Mutating a nanobody against a transporter-associated domain-containing protein

The target is a transporter-associated domain-containing protein from unclassified Bacteroidota, possibly just one domain of it: MFGDIEDEYDIEEETEIKLTDNSYIFSARLEVEYLNEKYKLSIPLNDEYETLAGFIIYQHQSIPVLNEKIHVSPYLFTILKGSGSRLDEVKIEIDE

The starting nanobody, numbered sequentially rather than by an antibody scheme: EVQLVESGGGLVQAGGSLRLSCVASGIILRLSPNAWYRQPPGNERDWVATIHRERTFDADSVKGRFTVSRDNAKNTLYLQMNSLEPEDTATYYCWDQKKDIWGQGTLVTVSS

Modelled complex:
């Protein structure tokens, strides 16, 4: 088989895991509107961002670091994967 | 036909161990997040543990005692339950997220 590593192995689908009705693990590249519709969430929509990463950075006003927790009521975001220049994956927990 | 079939439940004394199995047919477990849930008598179904690819996640109530795993060659999901407590008494169900398919459940009763 010929091709670069991405073509040969496929990096993977965007992470999209439901743990409970109130907790999820998502790729930060997923769109907020998609997540709201599919999982009945109410993450604010805004023209300044489209993705979950964009929302979190918009609210936090910086790029959070690995394991950092960002509380935007009723959501708690925990950074599971990322670098100094981007967010890749977050855990979402929802307060009742 | 598509189905998930749990087995391995039974009566066990507190402090004991059980291993539950969930055999899938008609779907491929490795292509989806898979999870164990449990429903204690008279209560709602609670999340226990999830496996997706090489990663596992577990509820705080079972952390360190239960281990979820999957054998992709056998298309089977497992739950190793150690240090069982009476509060673990429940019907245990497996779930495939992408197909939204549940098994029929297997009863675990932990006696004091």
């Amino acid at each position: 088989m010929f091709g670069d590593i991405e073509d040969e192995y496929d990096i993977e689908e965007e992470t999209e895991i439901k743990l409970t009705d109130n907790s999820y693990i998502f790729s930060a590249r997923l769109e907020v509107e998609y997540l709201n519709e599919k999982y009945k969430l109410s993450i604010p929509l805004n023209d300044e961002y489209e993705t979950l990463a964009g929302f979190i950075i918009y609210q936090h006003q910086s790029i959070p670091v690995l394991n950092e927790k960002i509380h935007v009521s009723p959501y708690l975001f925990t950074i599971l994967k990322g670098s100094g220049s981007r967010l890749d994956e977050v855990k979402i927990e929802i307060d009742e | 036909e598509v189905q998930l079939v749990e087995s391995g439940g039974g009566l066990v004394q507190a402090g004991g161990s059980l291993r539950l199995s969930c055999v899938a047919s008609g779907i491929i477990l490795r292509l989806s997040p898979n999870a164990w849930y449990r429903q204690p008598p008279g209560n709602e179904r609670d999340w226990v543990a999830t496996i997706h690819r090489e990663r596992t996640f577990d509820a705080d109530s079972v952390k360190g005692r239960f281990t979820v795993s999957r054998d992709n060659a056998k298309n089977t999901l497992y739950l190793q339950m150690n240090s069982l407590e009476p509060e673990d008494t429940a019907t245990y169900y497996c779930w495939d997220q992408k197909k939204d398919i549940w098994g029929q459940g297997t009863l675990v009763t932990v006696s004091s």

All structures and binding changes here come from a model's predictions, not from measurement.

1. For R53K/R55H, the model expects weaker binding than for the starting design. Both positions are in the binder's CDR2. R55 forms a salt bridge with target E89, despite lying near the like charge of target K81, whereas the shorter, mostly neutral H55 makes no lasting contact. K53, like the arginine before it, only grazes the target's acidic loop. Losing the bridge with nothing in its place may be the cost, and the starting design stays.

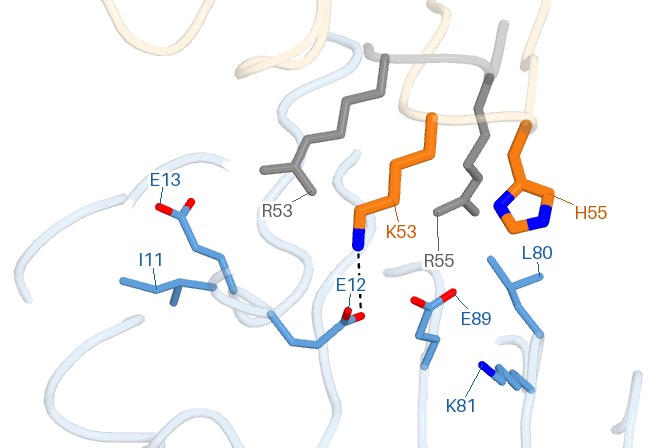
R53K/R55H near target E12, E13, K81 and E89, with old side chains in gray, new ones in orange and target residues in blue. Only one of the repeated predictions is pictured each time, with dashes for its possible hydrogen bonds; the discussion ignores those that don't recur across predictions.

2. With T50S/R55K introduced, predicted affinity falls sharply. The model cannot place this candidate reliably, so only the old contacts offer clues. Serine lacks the methyl group of T50, a CDR2 residue resting against target L19. Lysine keeps the charge of R55 but not the forked tip that pairs so well with a carboxylate such as target E89. Both mutations are dropped.

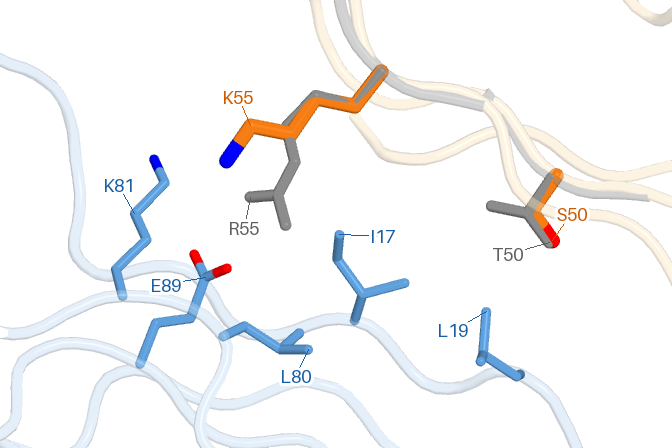
T50S/R55K laid onto the earlier design's pose, near target L19, K81 and E89.

3. Modelled binding, given L31Q/H52W, rises. In CDR1, L31 has no persistent contact and Q31 just brushes target E13. In CDR2, W52 lies against target I17 as H52 does, but offers that aliphatic side chain a broader, more hydrophobic ring. This is a plausible source of the gain, though the two mutations are not separated. The candidate becomes the best design so far.

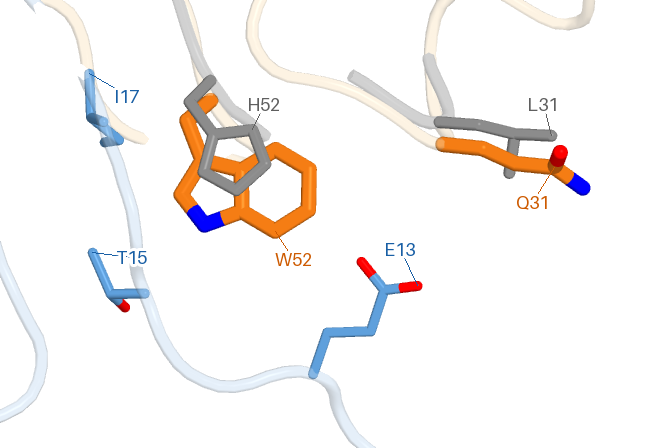
L31Q/H52W beside target E13, T15 and I17.

4. Computed against the best design so far, R53A/R55Y is strongly negative for binding. A53 gives up the arginine's light touch on target E12 and E13, and Y55 trades the salt bridge to target E89 for a glancing contact with target K81. Elsewhere, binder K98 loses its bridge to target E13, and framework W47 leaves target T20. Removing two positive charges that face glutamates probably hurts, and neither mutation is kept.

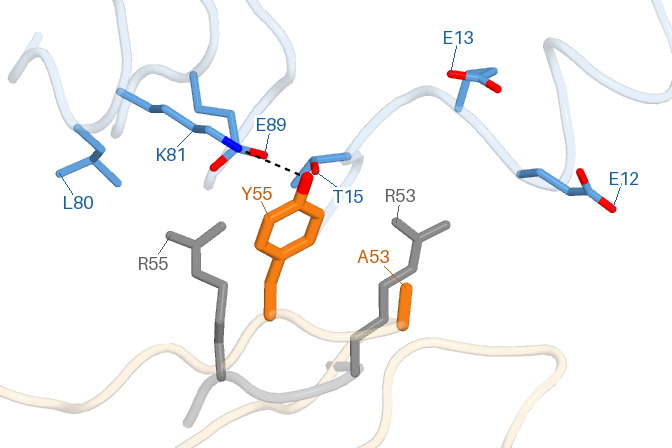
R53A/R55Y with target E12, E13, K81 and E89.

5. The model flags P33R/R53N as a likely large loss of affinity, and finds no convincing bound arrangement. P33, in CDR1, sets its compact nonpolar ring against target I17, where a long, charged arginine may be hard to accommodate. N53 also takes a positive charge away from the target's acidic loop. The design from candidate 3 stands.

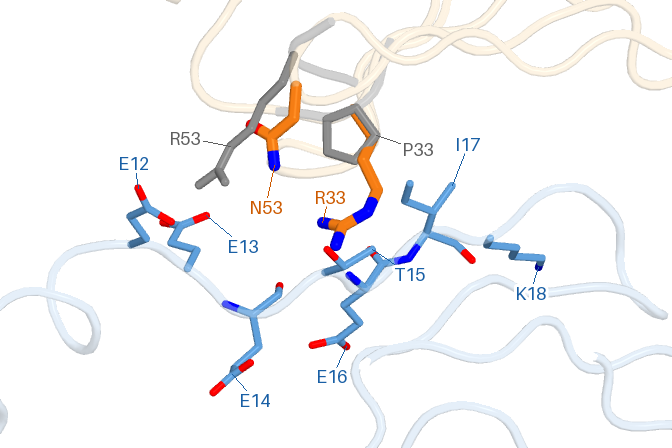
P33R/R53N superposed on the earlier pose, alongside target E12 through K18.

6. For Q97Y/K99F, both in CDR3, the model expects binding to fall steeply, and the pose becomes uncertain. K99 has no regular partner, but Q97 hydrogen bonds to the backbone of target E16 and K18 while lying against target I17. A glutamine amide can both donate and accept along a strand, which tyrosine would struggle to reproduce. That makes Q97Y the likelier culprit, and the pair is discarded.

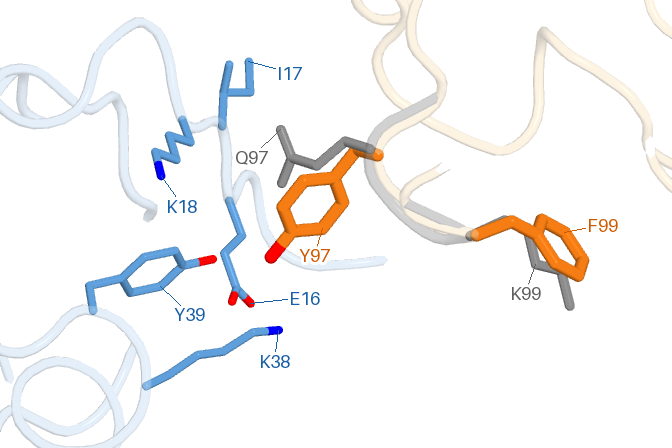
Q97Y/K99F placed on the earlier pose, near target E16, I17 and K18.

7. With R55Y/F57R introduced, predicted affinity drops a long way, and there is no trustworthy complex to inspect. F57, in CDR2, covers a hydrophobic patch formed by target I17, L19 and I25. Arginine would bring a charge onto that patch just as Y55 removes the salt bridge to target E89. Either could contribute, and neither goes forward.

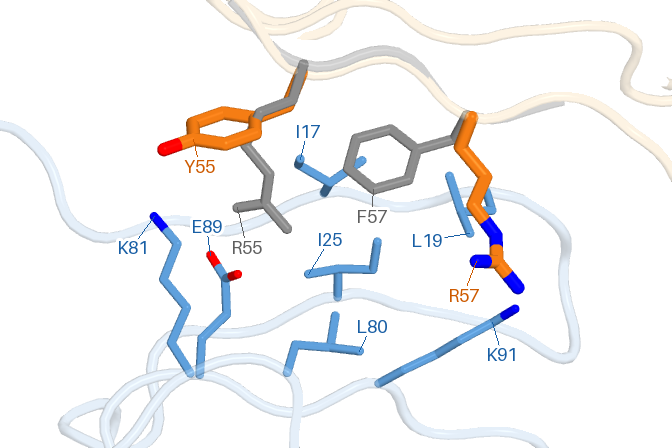
R55Y/F57R overlaid on the earlier pose, with target I17, L19, I25 and E89.

8. Modelled binding, given R55T/F57K, drops heavily, again without a settled pose. Threonine is short and uncharged, so it cannot replace the arginine's bridge to target E89. Lysine has an aliphatic stem but no flat face to lay over target I17, L19 and I25, which suggests the same mismatch as arginine at this position. The best design so far is unchanged.

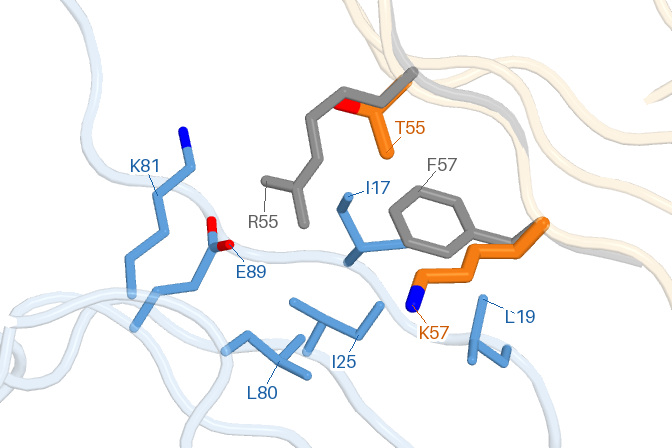
R55T/F57K set on the earlier pose, facing target I17, L19, I25 and E89.

9. Against the best design so far, R55Q/F57L computes as much worse for binding. Q55 still reaches target E89, through a hydrogen bond instead of a salt bridge. L57 keeps the phenylalanine's contact with target I25 but loses target I17 and L19. Hydrophobicity alone may not be enough here, since leucine covers less of the patch than the ring does. The candidate is set aside.

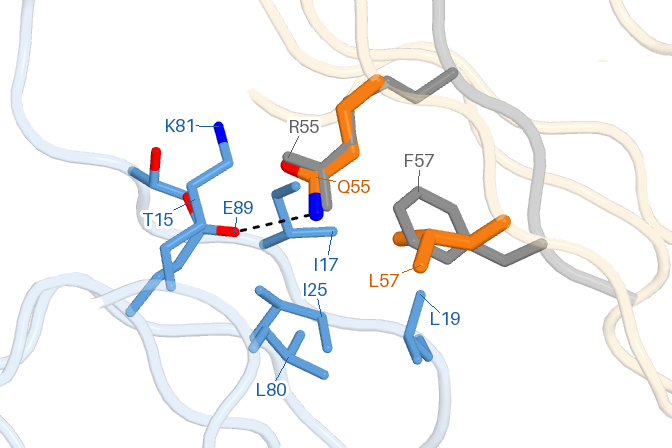
R55Q/F57L among target I17, L19, I25 and E89.

10. R53I/F57M is flagged for a large predicted loss of affinity. M57 reaches target I17 and I25 but not L19, and its flexible chain may be a poor substitute for a rigid ring. I53 makes no sustained contact with the target's acidic loop, and the bridge from binder K98 to target E13 disappears, as it does in the candidate with A53. Both mutations are rejected.

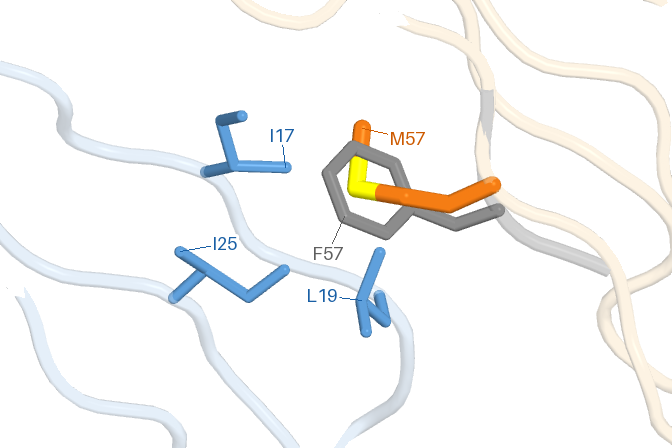
F57M with target I17, L19 and I25.

11. For R55A/F57Y, the model expects binding to rise. A55 only skims target K81, giving up both the bridge to target E89 and the clash of charges with K81. Y57 keeps a ring on target I17 and I25, loses L19, and now both leans on and hydrogen bonds to E89. Binder T50 gains target I17 and binder W52 gains target T15, while binder W47 lets go of target T20. The tyrosine seems to take over E89, making R55 dispensable. This is now the best design so far.

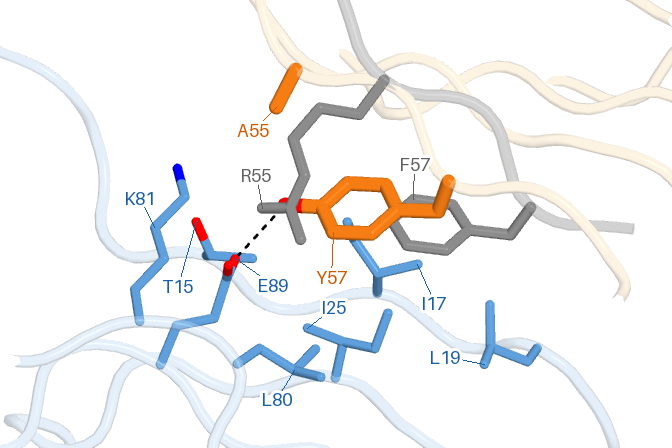
R55A/F57Y with target I17, I25, K81 and E89.

12. With R53H/Q97W introduced, predicted affinity falls sharply and the model cannot settle on a binding mode. H53 largely removes a charge that hovers near target D10 through E13. W97 puts a bulky indole in place of the glutamine that bonds to the backbone of target E16 and K18, so it probably disrupts that pairing. The design from candidate 11 stays.

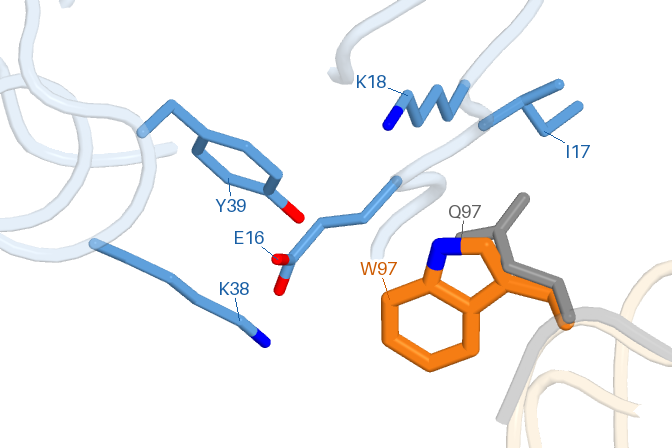
Q97W laid onto the earlier pose, near target E16, I17 and K18.

13. Modelled binding, given W52Y/Q97Y, drops steeply, with no dependable pose. W52 by now spans target E13, T15 and I17, and tyrosine has less surface to offer. Q97Y again replaces the glutamine bonded to the target backbone. Its appearance in two poorly placed candidates casts suspicion on it, although it is not tested alone. Neither mutation is retained.

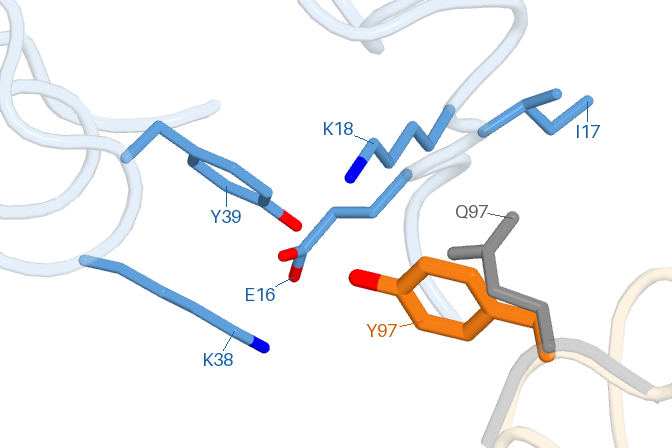
Q97Y superposed on the earlier pose, beside target E16, I17 and K18.

14. Computed against the best design so far, W52R/Y57F is strongly negative for binding. R52 looks well engaged: it hydrogen bonds to target T15 and the backbone of E13, and lies along T15 and I17. But F57 loses target E89, which A55 cannot pick up. Binder Q97 also slips off target I17, and binder K98 loses its bridge to target E13. The new hydrogen bonds apparently do not repay these losses, so W52 and Y57 remain.

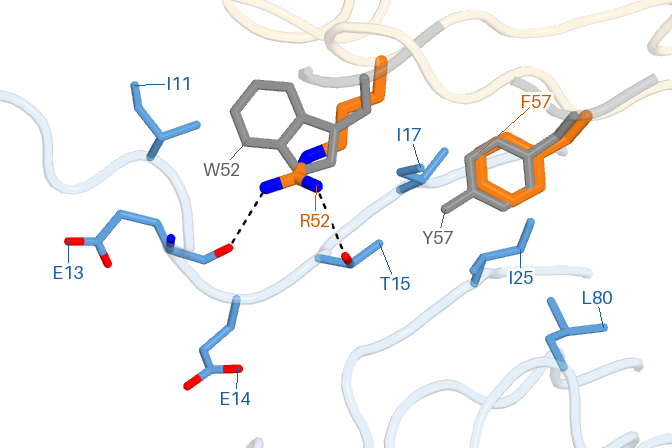
W52R/Y57F with target E13, T15, I17 and I25.

15. The model flags P33S/T50S as a likely large drop in affinity. S33 still touches target I17, as the proline does, but S50 leaves I17 and only grazes target L19. In CDR3, W95 loses its contact with target K18. Both serines remove nonpolar surface near I17, and losing proline may also loosen CDR1, so small changes could add up. The candidate is not kept.

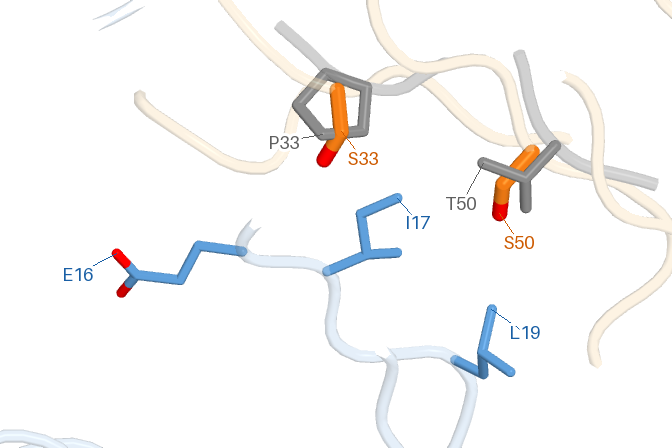
P33S/T50S next to target E16, I17 and L19.

16. For R53K/A55D, the model expects stronger binding. Where R53 only brushes the target's acidic loop, K53 forms a salt bridge with target E12 and a hydrogen bond to the backbone of target E13. D55 turns alanine's faint contact with target K81 into a salt bridge, though it sits near the like charge of target E89. R53K makes neither of its new bonds in candidate 1, so its effect seems to depend on its surroundings. Both mutations enter the best design so far.

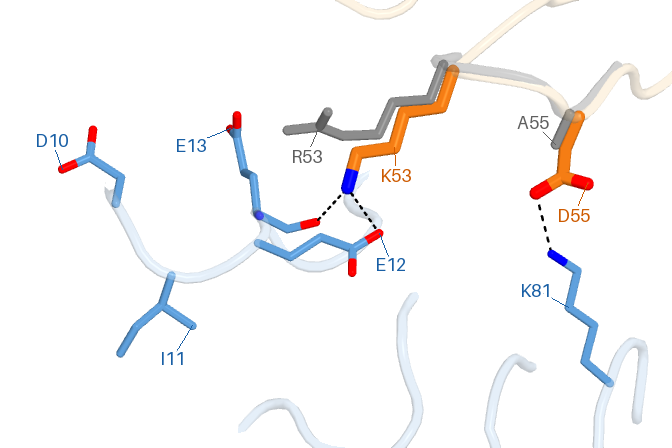
R53K/A55D with target E12, E13 and K81.

17. With W52Y/Y57F introduced, predicted affinity falls a long way. Y52 holds target I17 but loses the tryptophan's reach to target E13 and T15. F57 holds target I17 and I25 but loses L80 and E89, including the hydrogen bond. Both positions stay aromatic, so ring size at one and the hydroxyl at the other may be what matters. The design from candidate 16 stands.

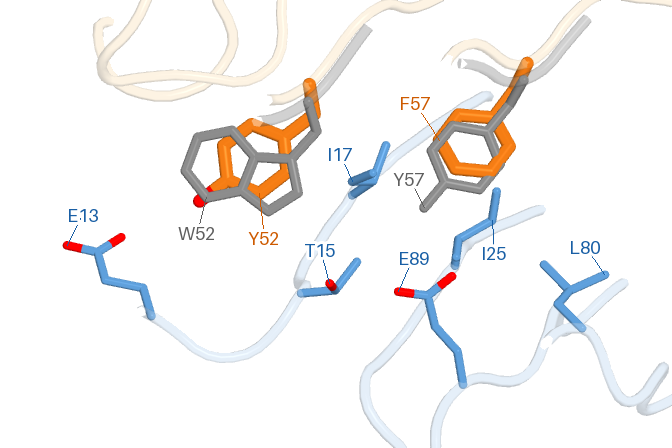
W52Y/Y57F with target E13, T15, I17, I25, L80 and E89.

18. Modelled binding, given Y57S/Q97I, drops heavily, and the model cannot dock the candidate with any certainty. Serine keeps a hydroxyl but is too short to cover target I17, I25, L80 and E89 as Y57 does. Isoleucine might suit target I17, yet its side chain cannot hydrogen bond to the target backbone as glutamine can. Two anchors are probably lost at once, and both mutations are dropped.

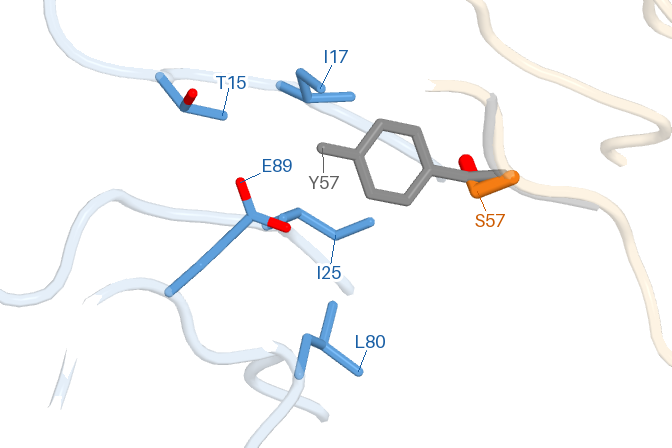
Y57S overlaid on the earlier pose, facing target I17, I25, L80 and E89.

19. Against the best design so far, P33T/D55N computes as much worse for binding. T33 keeps the proline's contact with target I17, while N55 reduces the salt bridge with target K81 to a hydrogen bond. Binder Y57 no longer rests against target E89, and binder K98 loses its bridge to target E13. The lost charge or a less rigid CDR1 could be responsible, but the contacts do not say which. Neither mutation is kept.

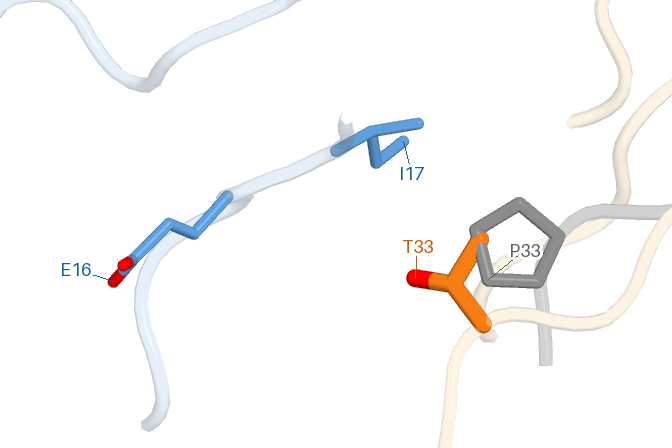
P33T beside target E16 and I17.

The best design overall is candidate 16, which differs from the start by L31Q/H52W/R53K/R55D/F57Y. It has a confidently modelled interface and is predicted to bind far better than the starting nanobody.

Final sequence: EVQLVESGGGLVQAGGSLRLSCVASGIILRQSPNAWYRQPPGNERDWVATIWKEDTYDADSVKGRFTVSRDNAKNTLYLQMNSLEPEDTATYYCWDQKKDIWGQGTLVTVSS

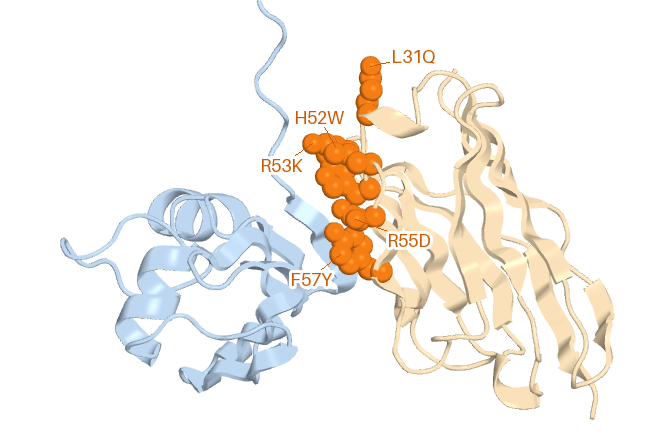
The whole final complex, with the target in pale blue, the binder in pale orange and the side chains that differ from the start as orange spheres.

The predictions favor a binder built around target I17 and its strand. Binder P33, T50, W52, Y57 and Q97 all converge on that isoleucine. The preferred side chains are proline at 33, threonine at 50, a broad tryptophan at 52, and at 57 a tyrosine that also covers target I25 and L80 and hydrogen bonds to target E89. Glutamine at 97 bonds to the backbone of target E16 and K18. Binder Y37 bonds to the backbone of target L19, while binder W47 and W95 rest on target L19 and K18, though these three are never varied.

Around this core, the model favors matched charges: binder K53 and K98 against target E12 and E13, and binder D55 against target K81. Position 55 has some latitude, since alanine also features in a predicted gain when Y57 engages target E89.

The predictions argue against nonaromatic residues at binder position 57, removing its hydroxyl once R55 is gone, aromatic or aliphatic replacements for Q97, giving up the positive charge at 53, and replacing P33, T50 or W52. Every candidate changes two residues, so these preferences are inferred from pairs rather than established one position at a time.